# Nanobody substitutions at a peptidyl-tRNA hydrolase interface

The target was peptidyl-tRNA hydrolase from Rhodosorus marinus, possibly a single domain of the protein. Its site combined a helical face, rich in charged side chains, with neighboring strands and a loop. All structures and binding effects described here were computed, not measured.

Target sequence: MVAFLRSTGTSLVLRQSGQICPRRKINIMSAAGSLDEEPMLQYVLVRRDLMTDMQWPLGSVITQGVHAAVGALWTYREHEDTKKYCSQSGGLETSASFSGDISDQMHTVVLGAKNEAELIKLAETLDNADKSYALWREHPENICTALATKPYHKSEIQPYFKKFRLLK

Starting nanobody (VHH): EVQLVESGGGLVQAGGSLRLSCAASGSTSGIMERGWYRQAPGKQRVVVASIIAKSLRFYSNSVKGRFTISRDNAKNTVYLQMNSLKPEDTAVYYCWLKGRSGKNYWGQGTQVTVSS

Here is the predicted structure of the unmutated complex.
Amino acid sequence: MVAFLRSTGTSLVLRQSGQICPRRKINIMSAAGSLDEEPMLQYVLVRRDLMTDMQWPLGSVITQGVHAAVGALWTYREHEDTKKYCSQSGGLETSASFSGDISDQMHTVVLGAKNEAELIKLAETLDNADKSYALWREHPENICTALATKPYHKSEIQPYFKKFRLLK
Amino acid sequence: EVQLVESGGGLVQAGGSLRLSCAASGSTSGIMERGWYRQAPGKQRVVVASIIAKSLRFYSNSVKGRFTISRDNAKNTVYLQMNSLKPEDTAVYYCWLKGRSGKNYWGQGTQVTVSS
Repeated sequence: MVAFLRSTGTSLVLRQSGQICPRRKINIMSAAGSLDEEPMLQYVLVRRDLMTDMQWPLGSVITQGVHAAVGALWTYREHEDTKKYCSQSGGLETSASFSGDISDQMHTVVLGAKNEAELIKLAETLDNADKSYALWREHPENICTALATKPYHKSEIQPYFKKFRLLK
Repeated sequence: EVQLVESGGGLVQAGGSLRLSCAASGSTSGIMERGWYRQAPGKQRVVVASIIAKSLRFYSNSVKGRFTISRDNAKNTVYLQMNSLKPEDTAVYYCWLKGRSGKNYWGQGTQVTVSS
């Protein structure tokens, strides 16, 4: 019975089912290889007070996140993480066809910050950790509205975003 | 309260350079953004450059590549190095801070005049 948990060499089976990541458990046990199997994520943080306090239209709020995300990808376009993230989009390159399922390849997490001060505090934290990100400034209001990281493996970046909730 | 003192303005010929300084006194622990605005005659006050955190700098398109913002935390001072000045840069330049509460702090302004 002890064999369940350790000595069976639990590398035993890679399943290709949609319900279970075939390498999830194996990568946990093999730390050196875990980043090769981790999803690449782009985090986007948008201010909630644009909607709640300043009553911006939903489309304007969404645009802030889009600007930050595009800004981060473009700024860091030569980084291998960005190339990997963007090249995983099936059929996205020069092909006009959407033969692949792009939603399965391009993982974006959109979270809410309370206000500008909370957004800038995160920017300060990312700076101090030497993480790559973009901070969007909207005109004519001259305020920061959204932040996006370059793509990272989840474990590299998730800890900085744990306190934020999904934008609703 | 925060008080701001600008210096370094003046008259310069086109193509010349000036360096503006803004010394802040009082409590600055709640400041999240530092920068410069300018106001040309008959125009609205508009942002020129700002700095957030250690590495984020913003420049308006009209000054990008010519102006450089920097700060010295030990002296509580923000600088604007203005190179390749044009007559269109003629304005009153205001030091500006933004607190985490959203409150803005303004200097009295310093005149920059660029002659052709």

Numbering is sequential along each chain. On the target, the helical face ran from E116 to D127, and the strand and loop region from Y133 to C144. Every substitution was in the binder and was made on the running best, initially the starting nanobody.

## The charged contacts of CDR1 and CDR3

In step 1, E33Y was computed to be strongly unfavorable. Binder E33, in CDR1, had formed a salt bridge with target R137 while lying near the like-charged target E116. The tyrosine variant could not be placed reliably, suggesting that the bridge outweighed any repulsion or that the ring did not fit.

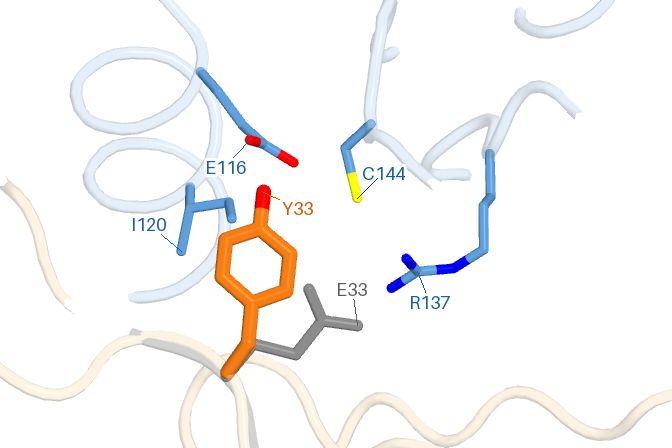
E33Y laid onto the earlier pose near target E116, I120 and R137, with the old side chain gray, the new one orange and target residues blue. Each close-up shows one of several predicted models, with close polar atoms joined by dashes; the text goes by what most predictions agree on, which may be fewer bonds.

Step 2, K98H, greatly reduced predicted binding. The CDR3 lysine had paired with target E116 and hydrogen-bonded to the backbone of target N142. No dependable pose emerged with histidine, which is shorter and mostly uncharged and probably could not fill those roles.

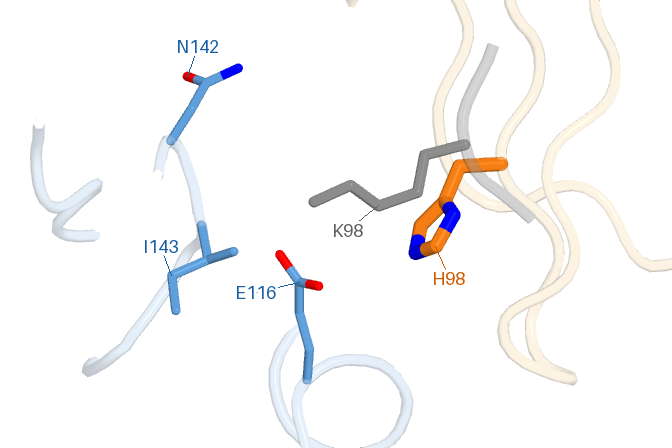
K98H beside target E116, N142 and I143.

The E33Q/S50Y variant of step 3 underperformed badly in silico. Both original residues had engaged target R137, E33 through charge and CDR2 S50 through a hydrogen bond. The variant's position was uncertain, and lost charge could not be separated from added bulk as the cause.

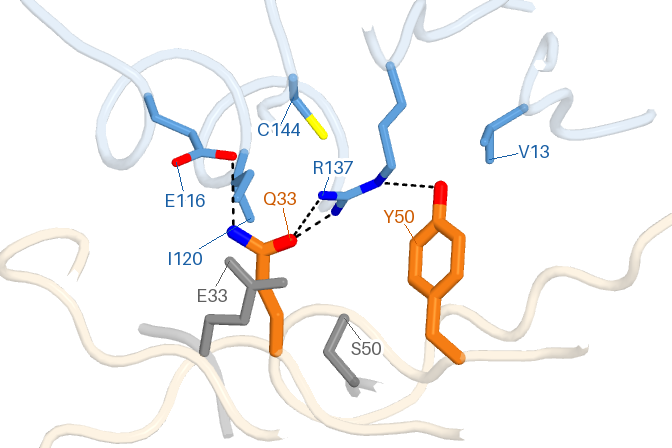
E33Q/S50Y with target V13, E116, I120, R137 and C144.

## CDR2 and the flanking loops

With L56A/R100Y in step 4, predicted binding was essentially unchanged, and neither substitution was kept. In CDR2, alanine gave up most of leucine's contact with target Y133 and L135. In CDR3, tyrosine traded arginine's salt bridge to target E124 for broader packing against target A117, I120 and K121. The pose shifted, bringing binder I52 against target L135 and breaking the S50 hydrogen bond. Gains and losses may have canceled.

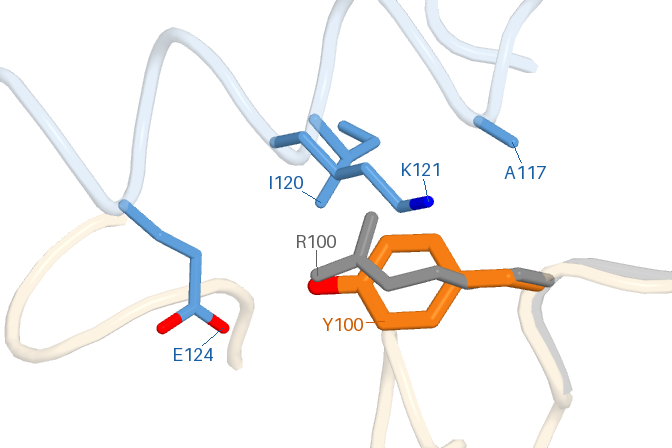
R100Y near target A117, I120, K121 and E124, with the old binder laid onto the new pose.

Step 5, I52T/S55I, was computed to be unfavorable. In CDR2, I52 had rested against target I120, and S55 had hydrogen-bonded to target D127 through both backbone and side chain. The variant had no trustworthy pose. Either polarity at a hydrophobic contact or the loss of a hydroxyl beside an acid could have contributed.

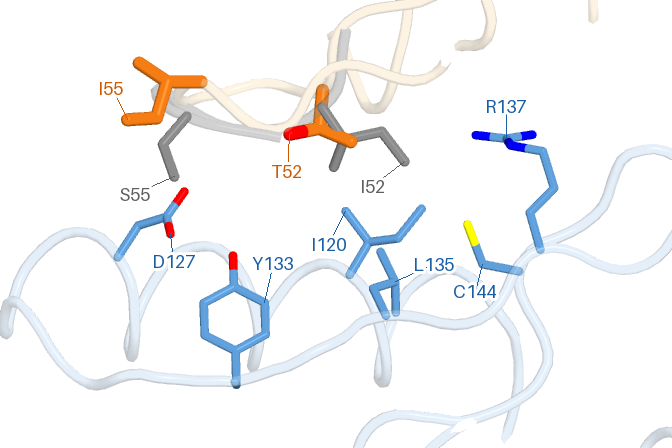
I52T/S55I laid onto the earlier pose near target I120, D127 and L135.

S50V improved predicted binding in step 6 and became the running best. Serine's hydrogen bond to target R137 gave way to valine packing against the same residue, plausibly because arginine offers nonpolar surface as well as charge. Binder E33 gained contact with target I120, while S55 lost its side-chain bond to target D127.

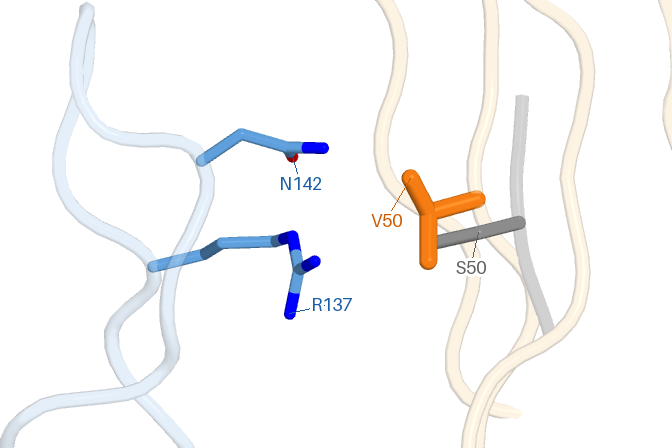
S50V beside target R137 and N142.

In step 7, M32Y/V50I underperformed by a wide margin in silico. CDR1 methionine had spanned target E116, A117 and I120, whereas tyrosine retained only I120. Isoleucine still met target R137, but the pose moved, separating framework V47 from target N142 and CDR2 F58 from R137. Either larger side chain might have displaced the binder.

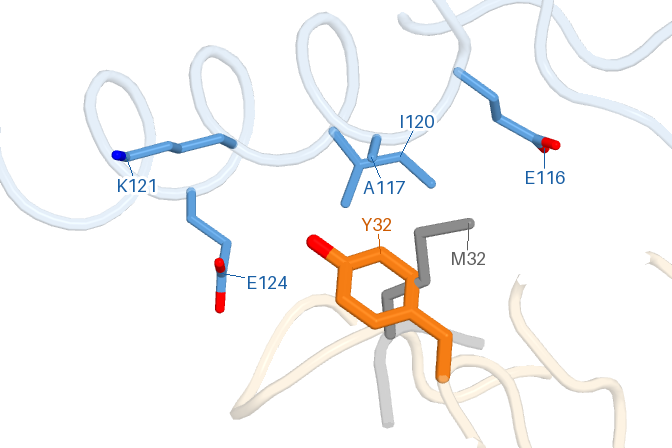
M32Y near target E116, A117 and I120.

Step 8 introduced K98H alongside the retained V50, and predicted binding was reduced. Histidine only grazed target E116, where lysine had formed a salt bridge. Binder S55 regained hydrogen bonding to target D127, while E33 lost contact with target I120. As in step 2, a long, positively charged side chain appeared to matter.

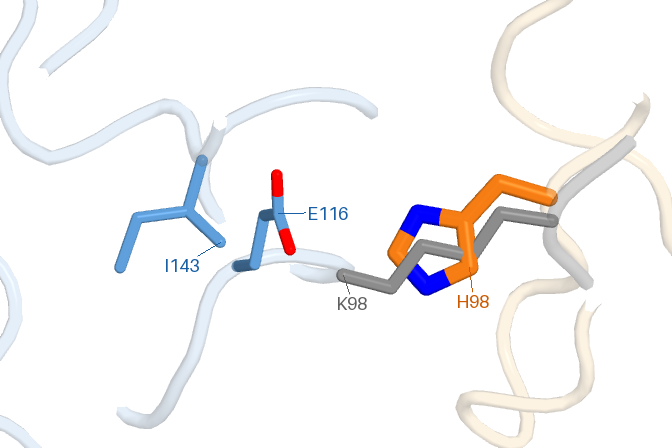
K98H beside target E116 and I143.

I52P, in step 9, was computed to be highly unfavorable. Isoleucine had lain against target I120, and the proline variant could not be positioned with confidence. Proline restricts the backbone and lacks an amide hydrogen, so it may have distorted CDR2.

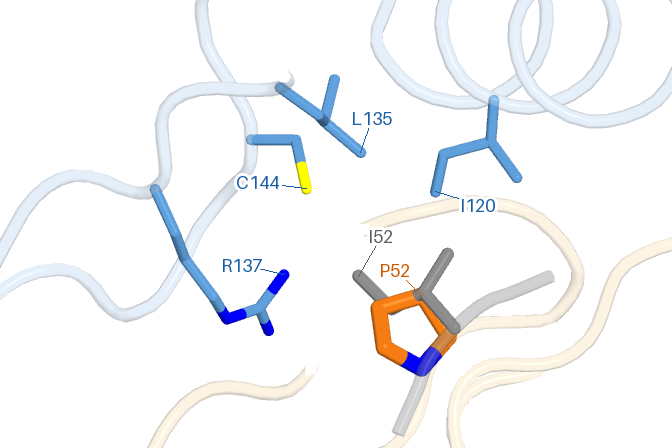
I52P laid onto the earlier pose near target I120, L135 and R137.

Predicted binding was reduced by V50N/F58Y in step 10. Asparagine exchanged valine's packing against target R137 for a hydrogen bond to target N142. Tyrosine kept the ring contact with R137 and both touched and hydrogen-bonded to target H139, while binder E33 lost contact with target I120. The new polar bonds apparently did not repay the lost packing, although neither substitution was isolated.

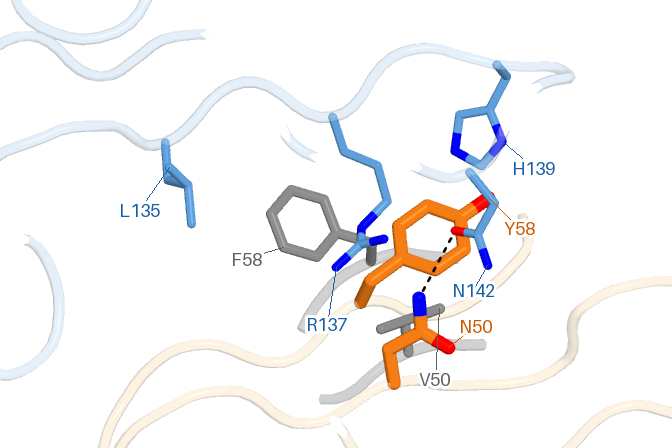
V50N/F58Y with target L135, R137, H139 and N142.

## The helical face

In step 11, R100Y outperformed the running best in silico and was carried forward with V50. In this background, arginine had only brushed target A117 and K121. Tyrosine lay against both and against target E124, to which it also hydrogen-bonded, although binder I52 lost contact with target I120. A broad ring with a polar tip seemed to suit this helix. Step 4 had paired the same substitution with L56A and a different background, either of which could have masked its benefit.

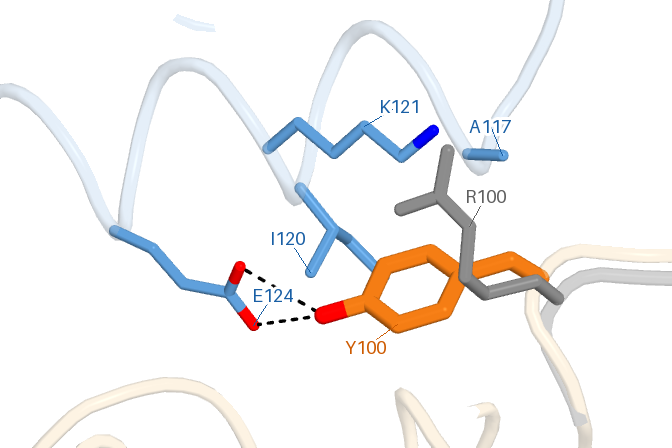
R100Y with target A117, I120, K121 and E124.

V50P/A53R sharply reduced predicted binding in step 12. Proline kept little of valine's contact with target R137. In CDR2, A53 had sat loosely near target A123, E124, D127 and Y133; arginine pressed against E124 without forming a salt bridge. The pose shifted, binder I52 moved from target L135 to I120, E33 left I120, and K54 lost its backbone bond to D127. Backbone strain or crowding could have been responsible.

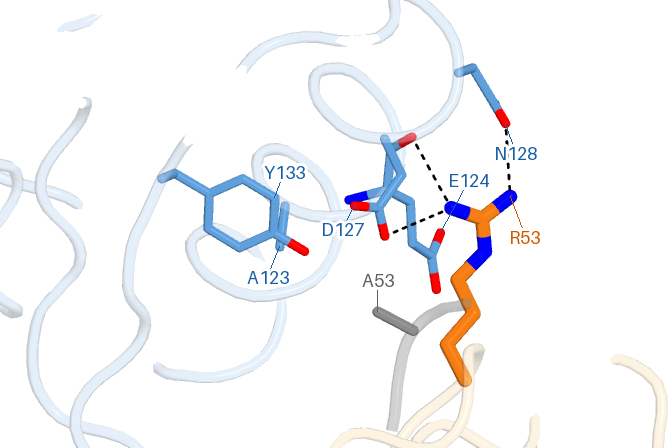
A53R near target A123, E124, D127 and Y133.

Step 13, Y100T, underperformed in silico. Threonine reached only target A117, giving up tyrosine's contact with target K121 and E124, including the hydrogen bond. Binder I52 and A53 gained contact with target I120 and E124, respectively, but a hydroxyl on so short a side chain seemed a poor replacement for the ring.

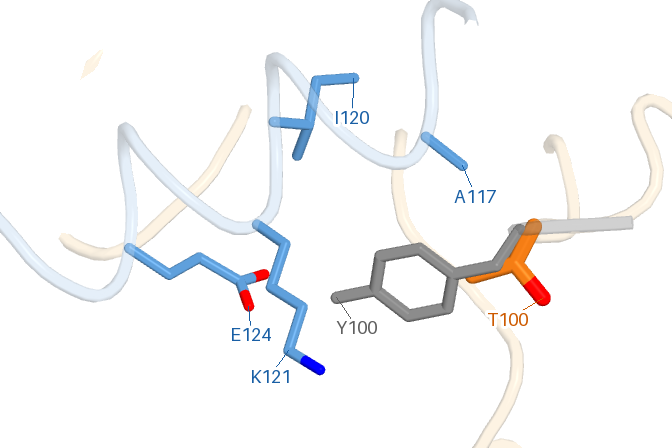
Y100T with target A117, I120, K121 and E124.

A53S/K98S was computed to be strongly unfavorable in step 14. S53, like alanine, made only marginal contact, while S98 lost the salt bridge to target E116 and found no stable partner. Binder K54 let go of target D127, and I52 moved from target L135 to I120. The lost lysine was a likely contributor, given steps 2 and 8, but A53S may have added to the cost.

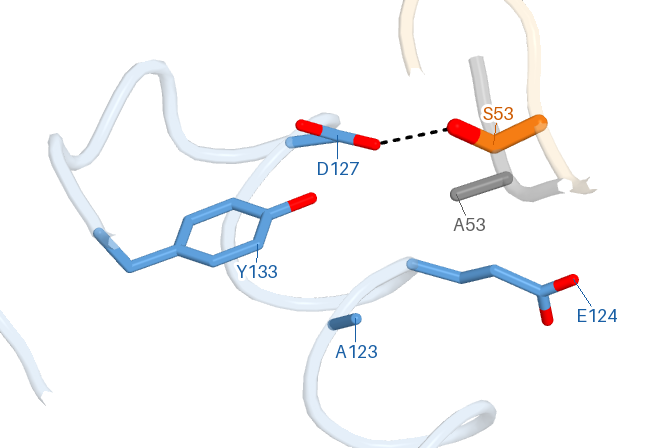
A53S near target A123, E124, D127 and Y133.

In step 15, predicted binding was greatly reduced by M32L. Leucine kept methionine's contact with target A117 and I120 but not E116, and binder Y100 lost its hydrogen bond to target E124. Binder I52 and A53 gained contact with target I120 and E124. Methionine's unbranched reach may have fitted better, though these modest changes did not fully explain so large an effect.

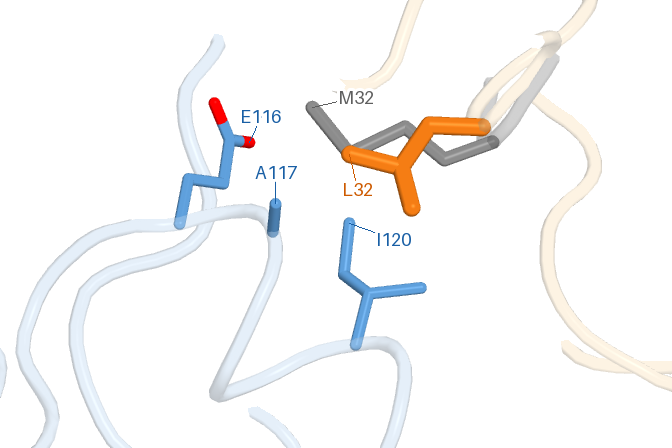
M32L beside target E116, A117 and I120.

## The hydrophobic strand surface

Step 16, I52V/L56I, was computed to be favorable, and both substitutions were kept. Valine made only light contact with target I120, L135 and R137, where isoleucine had packed against L135. I56 preserved leucine's contact with target Y133 and L135. Binder F58 gained contact with L135, and E33 lost contact with target I120. The pair may have let CDR2 settle better on the strand, but the contacts offered no clear explanation, and neither substitution could be credited alone.

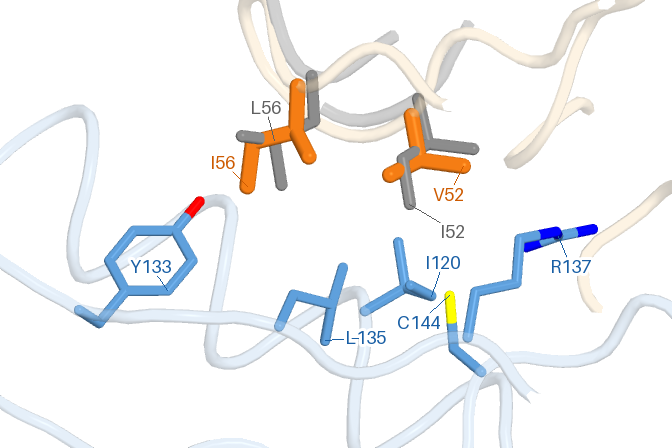
I52V/L56I with target I120, Y133, L135 and R137.

## What the predictions favored

The best design carried S50V/I52V/L56I/R100Y. It far outperformed the starting nanobody in silico, with a confidently modelled interface.

Final sequence: EVQLVESGGGLVQAGGSLRLSCAASGSTSGIMERGWYRQAPGKQRVVVAVIVAKSIRFYSNSVKGRFTISRDNAKNTVYLQMNSLKPEDTAVYYCWLKGYSGKNYWGQGTQVTVSS

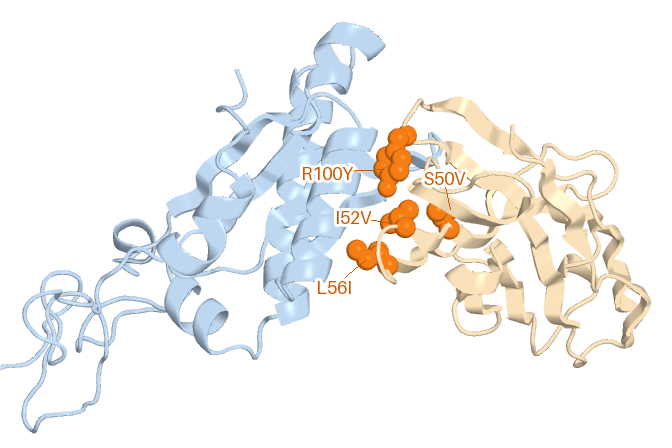
The final complex, with the target pale blue, the binder pale orange and side chains that differ from the start as orange spheres.

The predictions favored complementary charges, with binder E33 opposite target R137 and K98 opposite target E116. Along the target helix, they favored flexible methionine at binder position 32 and tyrosine at 100, covering A117 and K121 and bonding to E124. On the strand side, they favored compact, nonpolar valine at 50 against target R137 and, as a pair, V52 and I56, with F58 alongside on target L135 and R137. The backbone bond from binder K54 to target D127 and the contacts of framework Y37 and V47 with target N142 also featured, although those positions were never varied.

The predictions argued against removing the charge at binder position 33 or 98, substituting leucine at 32, shrinking 100 to threonine or placing proline at 52. Larger side chains at 32, 50 and 53 also fared poorly, but only in combinations. Hydrogen bonds appeared most useful when added to close packing rather than traded for it.